# Nanobody variants against a staphylococcal cytosolic protein

The target is a cytosolic protein from Staphylococcus, and the sequence used here may be a single domain of it.

Target sequence: MFTGYKKISDLETAYDEERRKLNDKLEQLQEIKHQIKLDCEYSYDCFLYLKNKMDYSQESNVKMTHIINEFNDEMTQRIKNEEMKIERSKDELKREYLKEIEKMGGRE

The site lies on helices and mixes hydrophobic side chains with polar and charged ones. The binder is a nanobody (VHH), numbered sequentially along its chain rather than by an antibody scheme.

Starting design: QLQLVESGGGLVQAGGSMRLSCAASGTGTIFIMGWHRQAPGKQRELVAKIGYVAAVYDDSVKGRFTISRDNTKNTVYLQMNSLKVEDTAVYYCAAFTLDDFVEFYWGQGTQVTVSS

Predicted complex (target, then binder):
Amino acid sequence: MFTGYKKISDLETAYDEERRKLNDKLEQLQEIKHQIKLDCEYSYDCFLYLKNKMDYSQESNVKMTHIINEFNDEMTQRIKNEEMKIERSKDELKREYLKEIEKMGGRE
Amino acid sequence: QLQLVESGGGLVQAGGSMRLSCAASGTGTIFIMGWHRQAPGKQRELVAKIGYVAAVYDDSVKGRFTISRDNTKNTVYLQMNSLKVEDTAVYYCAAFTLDDFVEFYWGQGTQVTVSS
Repeated sequence: MFTGYKKISDLETAYDEERRKLNDKLEQLQEIKHQIKLDCEYSYDCFLYLKNKMDYSQESNVKMTHIINEFNDEMTQRIKNEEMKIERSKDELKREYLKEIEKMGGRE
Repeated sequence: QLQLVESGGGLVQAGGSMRLSCAASGTGTIFIMGWHRQAPGKQRELVAKIGYVAAVYDDSVKGRFTISRDNTKNTVYLQMNSLKVEDTAVYYCAAFTLDDFVEFYWGQGTQVTVSS
């Protein structure tokens, strides 16, 4: 990725650009986490409204809460997995950058 | 892989109404669908988005625009009422999937022009 640069400053600029792109993806994932929270809160509020209008059993209360929690857990785990992929990509990017910096210093 | 096809844009007089549609095709479980817009010389901005149930609106469109979603057709709609000249922009559909292809997708955009 970082081969072919003649100046260290150009290499650093390329590294900063690629790192910025990865951080932008992480920021997008935070917005998605917020939407997950909004959907869970809206679903819970709707359930409480229906419970007050209909005499739901305690067993139904436990089942609905479990469904909402399972949705939250699954969606949150999918986002965490994507965050981990991005963090691994950032680590790989840094290793390639440092390797190339060392090569440029060794040639001088 | 997901493809988004927008429709419904065009020219409308101020105070009028218009409905945008965006149909998604391809593979993926679509969690979020929404609309962004970009006026000439300005940055693209969020207009409205919806998860499975909860909608979020930019303050400038609250009370005038309504986002809705038909999950059986994988389609999102933007009903735009009381249109103003400042609503003139290219409107882009967006979708976010959470299957094996966790990705954010954009449509090609549709022009909305509000004349005074």

At the start, the binder's CDR1 rests against target I32, Q35, I36 and M75. CDR2 hydrogen-bonds to target Q35 and D39, and its K49 forms a salt bridge with target E31. CDR3 reaches target I32, M75, R78 and E82. All structures and outcomes here are predictions, not measurements, and real binding may differ. Each design adds one mutation to the running best and is compared with it.

## Design 1: A54Q

If A54Q is made, binding is predicted to suffer. In CDR2, binder A54 makes backbone hydrogen bonds to target Q35 and D39 and sits against L38 and D39. With glutamine, the model cannot place the binder reliably. The longer side chain probably does not fit where the backbone comes so close to the helix. The starting design remains the running best.

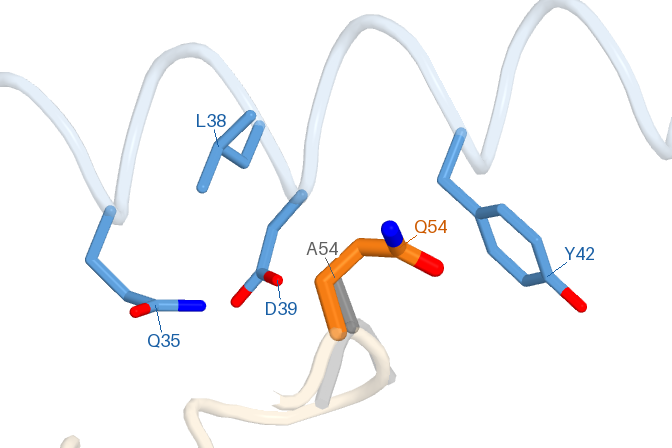
A54Q, with the old side chain in gray, the new one in orange and target Q35, L38, D39 and Y42 in blue. Only one of the repeated predictions is pictured each time, with dashes for its possible hydrogen bonds; the text follows the consensus of the predictions, so the two can differ.

## Design 2: F31N

For F31N, the predicted verdict is a loss. Binder F31, in CDR1, lies against target I32, Q35, I36 and M75, a largely hydrophobic patch. The asparagine variant has no dependable bound structure. A small polar amide is presumably a poor substitute for a ring that covers this surface, and F31 stays.

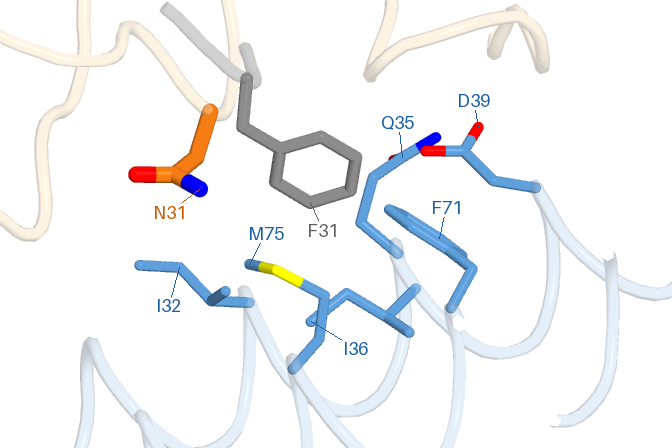
F31N beside target I32, Q35, I36, D39, F71 and M75.

## Design 3: F96L

If F96L is tested, it is expected to come out ahead of the running best. Either side chain at this CDR3 position touches target I32, so the visible differences lie elsewhere. Binder F101 gains contact with target L29 and I32, and binder V53 adds a backbone hydrogen bond to target D39. Binder I32 leaves target I32, and binder V102 leaves target E82.

The smaller leucine may let the loops settle more comfortably while keeping the contact hydrophobic. F96L is carried forward.

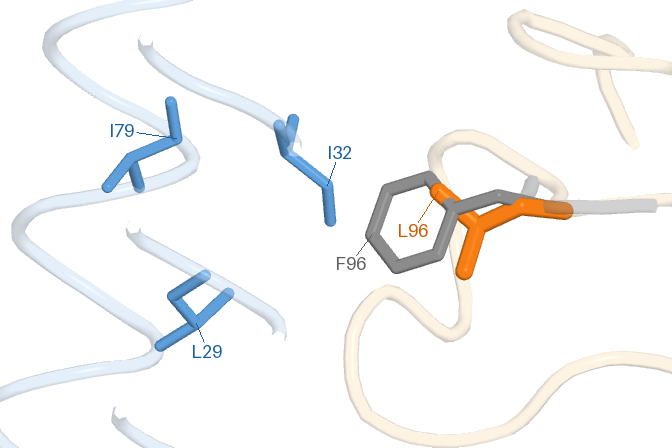
F96L with target L29, I32 and I79.

## Design 4: E103P

Our model estimates that E103P leaves binding unchanged. Binder E103, in CDR3, only grazes target Q28, and proline does the same. With so little contact in this design, removing the charge and restricting the backbone seem to cost nothing and add nothing. The mutation is not kept.

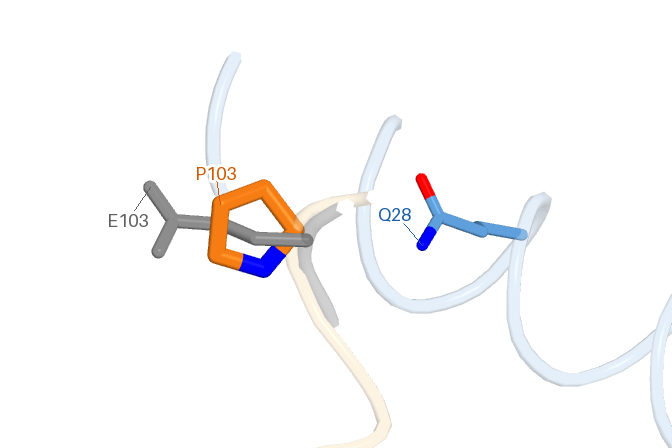
E103P near target Q28.

## Design 5: G51K

Next to the running best, the G51K variant is predicted to bind far worse. Binder G51, in CDR2, has only marginal contact with target Q35 and D39, yet the lysine variant yields no trustworthy complex. Glycine may be needed because there is no room for a side chain, or because it allows the loop its shape. G51 stays.

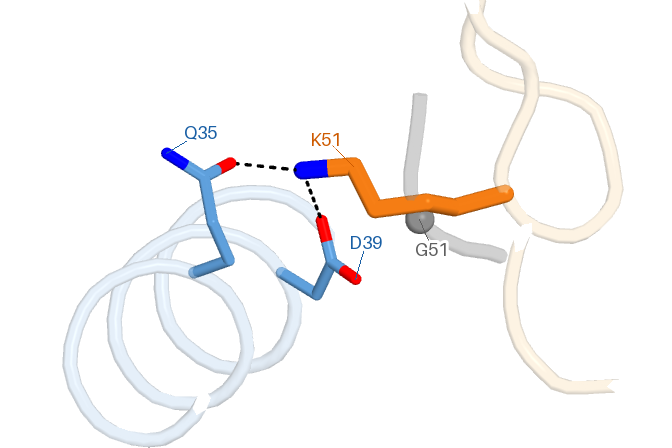
G51K with target Q35 and D39.

## Design 6: I50P

If I50P is made, binding is expected to be severely compromised. Binder I50, also in CDR2, just brushes target Q35, and the proline variant cannot be positioned with confidence. That slight contact does not explain so large a loss. Proline removes a backbone hydrogen-bond donor and may distort the strand leading into the loop, so the effect is probably indirect. I50 stays.

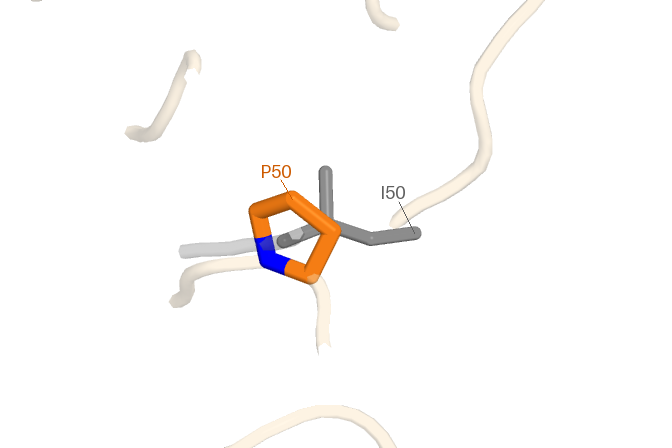
I50P laid onto the earlier design's pose, with no target residue close enough to be drawn.

## Design 7: A54K

The computed verdict on A54K is a loss. In the running best, binder A54 nestles against target L38, D39 and Y42 and keeps its backbone hydrogen bonds to Q35 and D39. Lysine could in principle pair with target D39, but no reliable binding geometry emerges. As with glutamine, size is the likely obstacle, and alanine is retained.

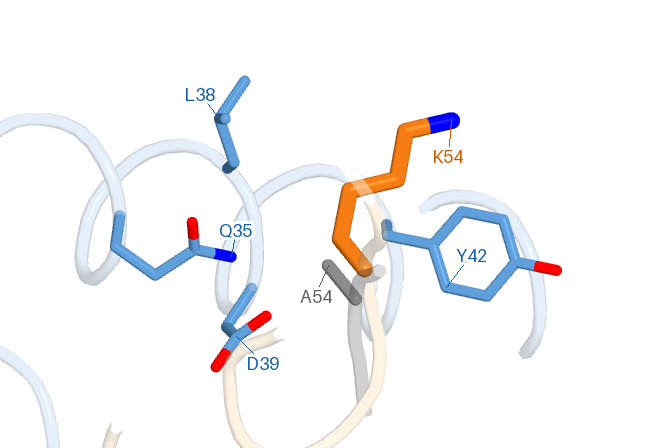
A54K beside target Q35, L38, D39 and Y42.

## Design 8: V56Y

If tested, V56Y is predicted to finish level with the running best. Binder V56, in CDR2, hardly reaches target Q35 and L38, whereas tyrosine lies against H34 and L38. Binder K49 gains a hydrogen bond to target H34, and binder D99 a backbone one to target R78.

Meanwhile binder F101 loses target L29 and I32, and binder V102 loses target K25. The gains and losses may cancel, and V56Y is not carried forward.

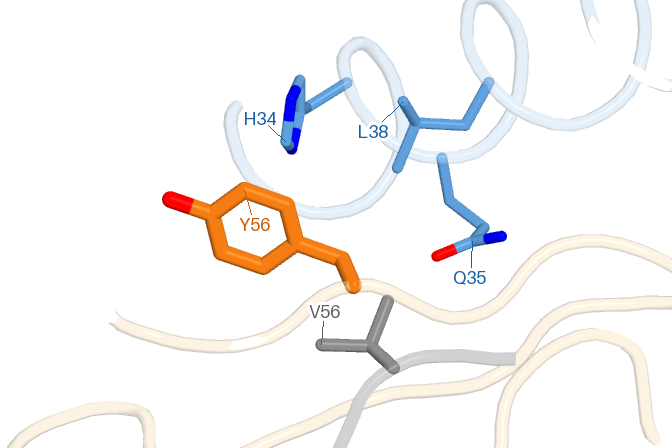
V56Y with target H34, Q35 and L38.

## Design 9: A54L

Our model estimates that A54L sharply diminishes binding. Alanine's close fit against target L38, D39 and Y42 gives way to an uncertain placement of the binder. Leucine's hydrophobic character would seem to suit these neighbors, but polar, charged and hydrophobic replacements have now all lost. That points to limited space at binder position 54, which remains alanine.

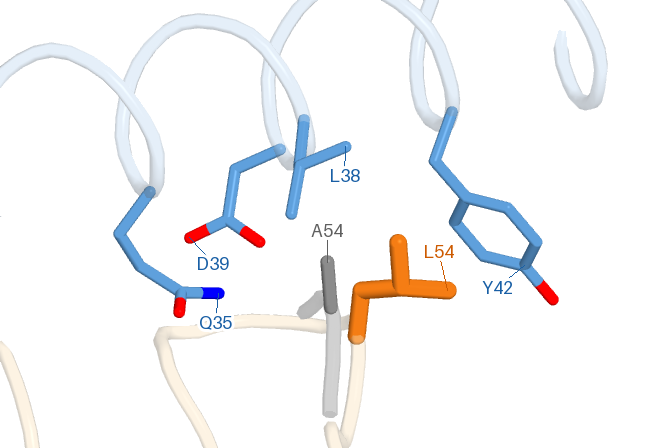
A54L beside target Q35, L38, D39 and Y42.

## Design 10: G51Y

Compared with the running best, the G51Y variant has far weaker predicted binding. Binder G51 skims target Q35 and D39, and with tyrosine the model finds no convincing complex. An aromatic ring fares as badly as lysine, which suggests that the trouble is added bulk or the loss of glycine's flexibility, more than charge. The mutation is dropped.

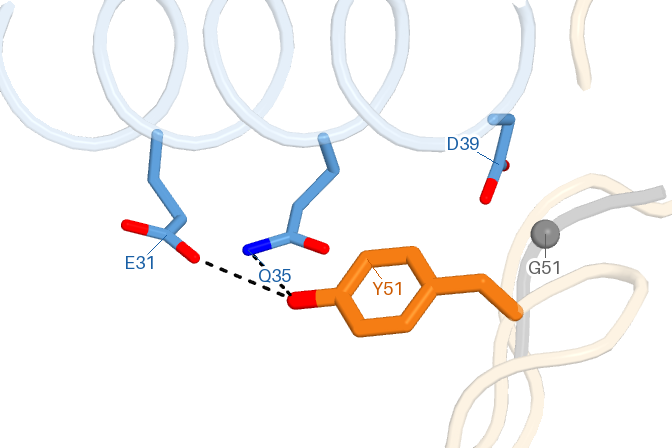
G51Y with target E31, Q35 and D39.

## Design 11: F31W

If F31W is made, binding is expected to stay about the same. Tryptophan keeps binder F31's contacts with target I32, Q35, I36 and M75, extends to F71 and hydrogen-bonds to D39. Elsewhere, binder V102 trades target K25 for E82, binder E103 forms a salt bridge with target K25, and binder V53 loses its packing against target D39.

Taken with F31N, this suggests that the patch favors a large hydrophobic ring but gives no extra reward for a bigger one. F31 stays.

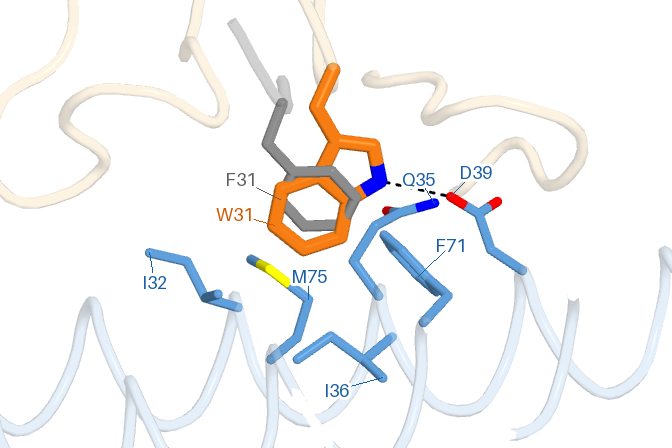
F31W among target I32, Q35, I36, D39, F71 and M75.

## Design 12: I50Y

For I50Y, the modelled verdict is a large loss. Binder I50 has only a glancing contact with target Q35, and the tyrosine variant gives no reliable structure to inspect. Since proline also does very poorly, isoleucine plausibly supports CDR2 through packing within the nanobody itself. The running best is unchanged.

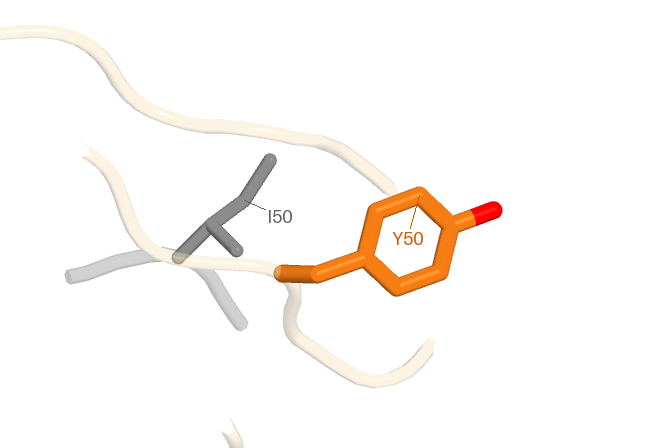
I50Y, with no target residue near enough to be drawn.

## Design 13: F104R

If F104R is tested, it is expected to come out far ahead of the running best. Binder F104, in CDR3, scarcely meets target Q28, while arginine forms a salt bridge with target E31. Binder I32 gains contact with target E31 and I32, and binder L96 with target Q28. The contacts of binder F31 with target Q35, binder L98 with target M75 and binder F101 with target L29 disappear.

The likely source of the gain is that a long, positive side chain reaches an acidic residue that the ring left unused. F104R joins F96L in the running best.

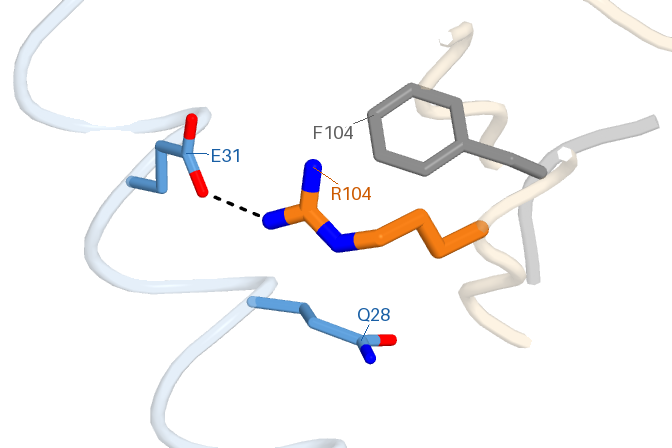
F104R with target Q28 and E31.

## Design 14: Y52F

Our model estimates that Y52F weakens binding. Both residues at this CDR2 position make a backbone hydrogen bond to target D39 and touch target F71. Elsewhere, binder F31 trades target M75 for Q35, binder L98 trades target L29 for M75, and binder L96 loses target I32. The hydroxyl appears to matter, although the residue's own contacts do not show why. Y52 stays.

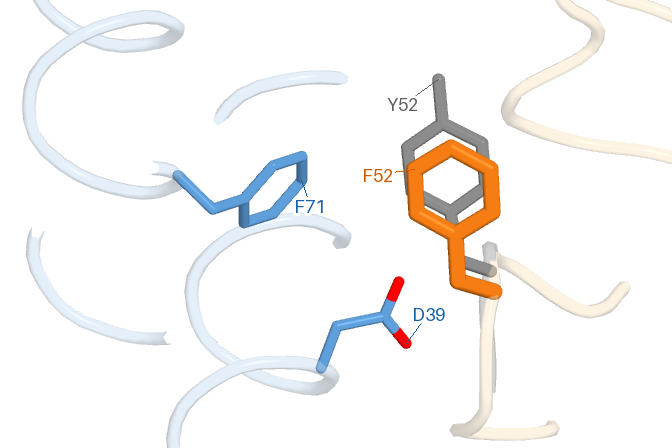
Y52F beside target D39 and F71.

## Design 15: L96F

Next to the running best, the L96F variant is predicted to bind worse. This restores the starting residue, which touches target Q28, E31 and I32 just as leucine does. Binder F31, L98 and F101 regain target Q35, M75 and L29, respectively, but binder I32 loses target E31 and binder L98 loses target L29 and E82.

Leucine is thus favored with or without binder R104, perhaps because the bulkier ring displaces neighboring loop residues. L96 is retained.

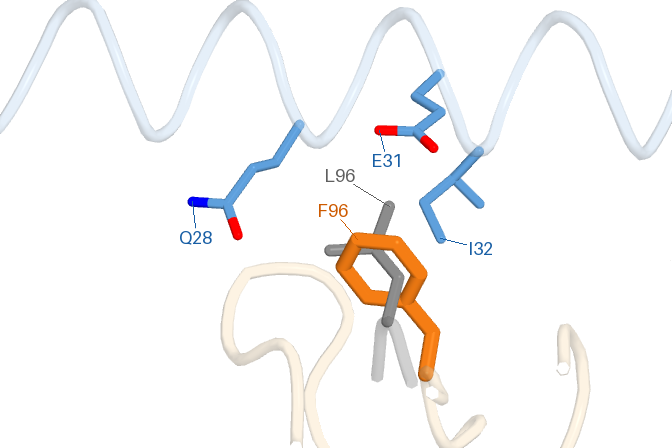
L96F with target Q28, E31 and I32.

## Design 16: T29K

If T29K is made, predicted binding is essentially untouched. Binder T29, in CDR1, has no consistent contact with the target. Lysine brings a positive charge near target R78, while binder D99 gains a backbone hydrogen bond to that same arginine. Any repulsion may be offset, or softened by solvent around the flexible lysine. The mutation is not kept.

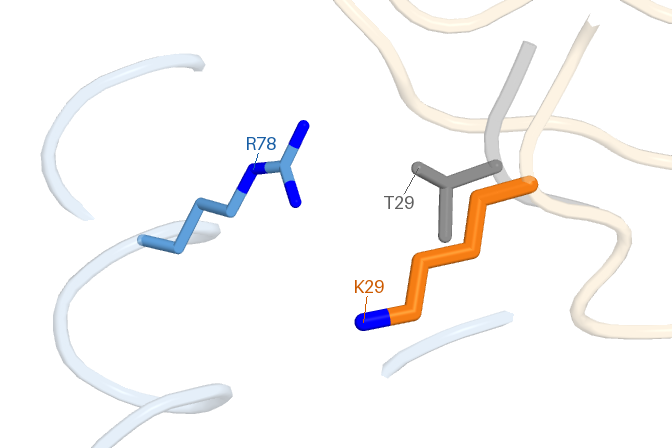
T29K near target R78.

## Design 17: F101L

The predicted verdict on F101L is neutral. In the running best, binder F101 in CDR3 only skirts target K25, E82 and K85. Leucine tucks against target L29, I32, M75, R78 and I79 and makes a backbone hydrogen bond to Q28. Binder E103 also gains a backbone hydrogen bond to target Q28, and binder L98 reaches target M75.

In exchange, binder I32 and L96 lose target E31, and binder F31 shifts from target M75 to Q35. The new packing seems to rearrange the interface without improving it, and F101L is not carried forward.

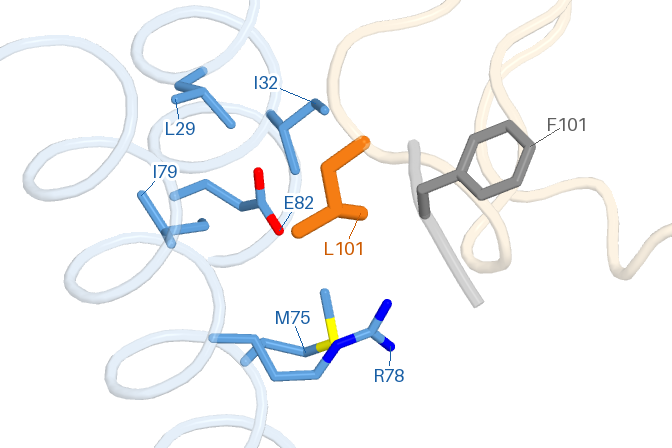
F101L, with the old binder laid onto the new pose and target L29, I32, M75, R78, I79 and E82 drawn.

## Design 18: R104W

If tested, R104W is expected to fall behind the running best. Tryptophan rests on target Q28 and hydrogen-bonds to it, but arginine's salt bridge with target E31 is gone. Binder I32 loses target E31 and I32, and binder L96 loses target E31, while binder F31, L98 and F101 recover target Q35, M75 and L29, respectively.

Both aromatic residues tried here trail arginine, which supports charge pairing as the useful feature. R104 stays.

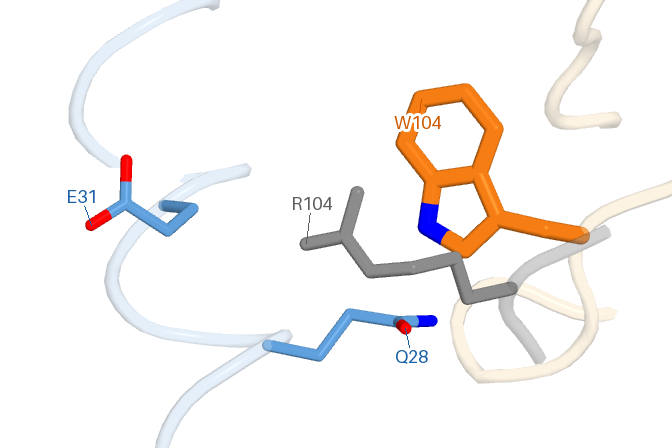
R104W with target Q28 and E31.

## Design 19: F101G

Our model estimates that F101G boosts binding. The binder's phenylalanine makes only faint contact with target K25, E82 and K85, and glycine just grazes E82. Neighboring binder D100 now forms a salt bridge with target K85, though it also approaches the like-charged target E82. Binder L98 loses target L29.

Removing a little-used ring and freeing the backbone may let CDR3 bring D100 to its partner, a freedom that leucine would not offer. F101G is kept.

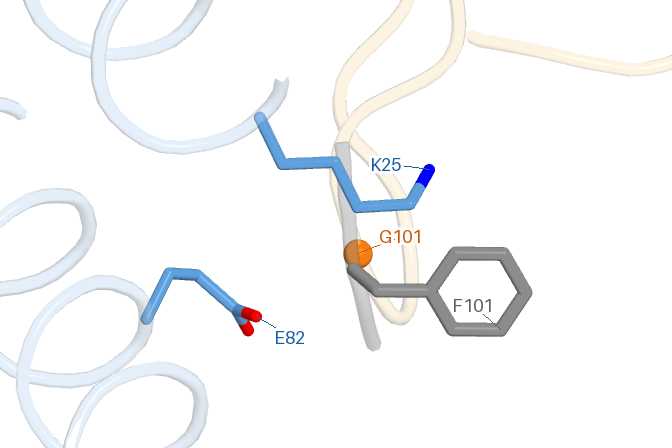
F101G near target K25 and E82.

## The final design and what the target favors

The best design overall is design 19, which carries F96L, F101G and F104R. It is predicted to bind far better than the start, and its interface is modelled with confidence.

Final sequence: QLQLVESGGGLVQAGGSMRLSCAASGTGTIFIMGWHRQAPGKQRELVAKIGYVAAVYDDSVKGRFTISRDNTKNTVYLQMNSLKVEDTAVYYCAALTLDDGVERYWGQGTQVTVSS

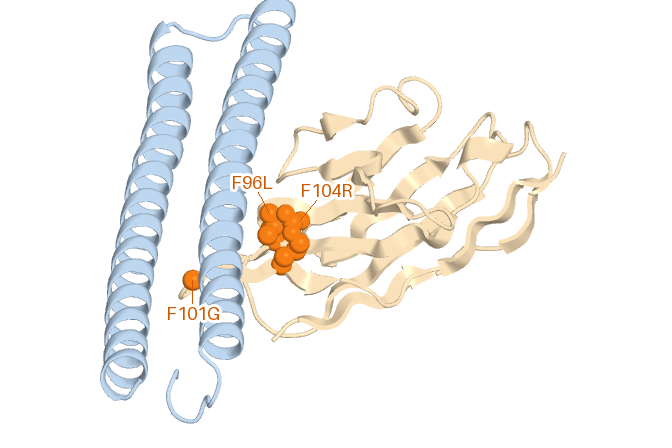
The whole final complex, with the target in pale blue, the binder in pale orange and the side chains that differ from the start as orange spheres.

The predictions favor a compact CDR2 held close to the target helix. Binder Y52, V53 and A54 make backbone hydrogen bonds to target D39, and V53 and A54 lie against target Y42. In the binder, keep alanine at 54, glycine at 51 and isoleucine at 50, even though the last two hardly contact the target, and prefer tyrosine to phenylalanine at 52.

Over the hydrophobic surface of target I32, I36 and M75, the predictions favor an aromatic residue at binder position 31, where phenylalanine and tryptophan do equally well. Binder I32 and L96 also cover target I32, with leucine preferred to phenylalanine at 96.

Around this surface, complementary charges are favored. Binder K49 and R104 pair with target E31, and the arginine brings the largest predicted gain. Binder D100 pairs with target K85 once position 101 is glycine. Binder E103 pairs with target K25 in the final design, although proline is tolerated there in an earlier one.

The changes to avoid in the binder are added bulk at 51 or 54, proline or tyrosine at 50, a small polar residue at 31 and an aromatic one at 104. Extra packing alone, as with F31W, V56Y or F101L, brings no predicted benefit.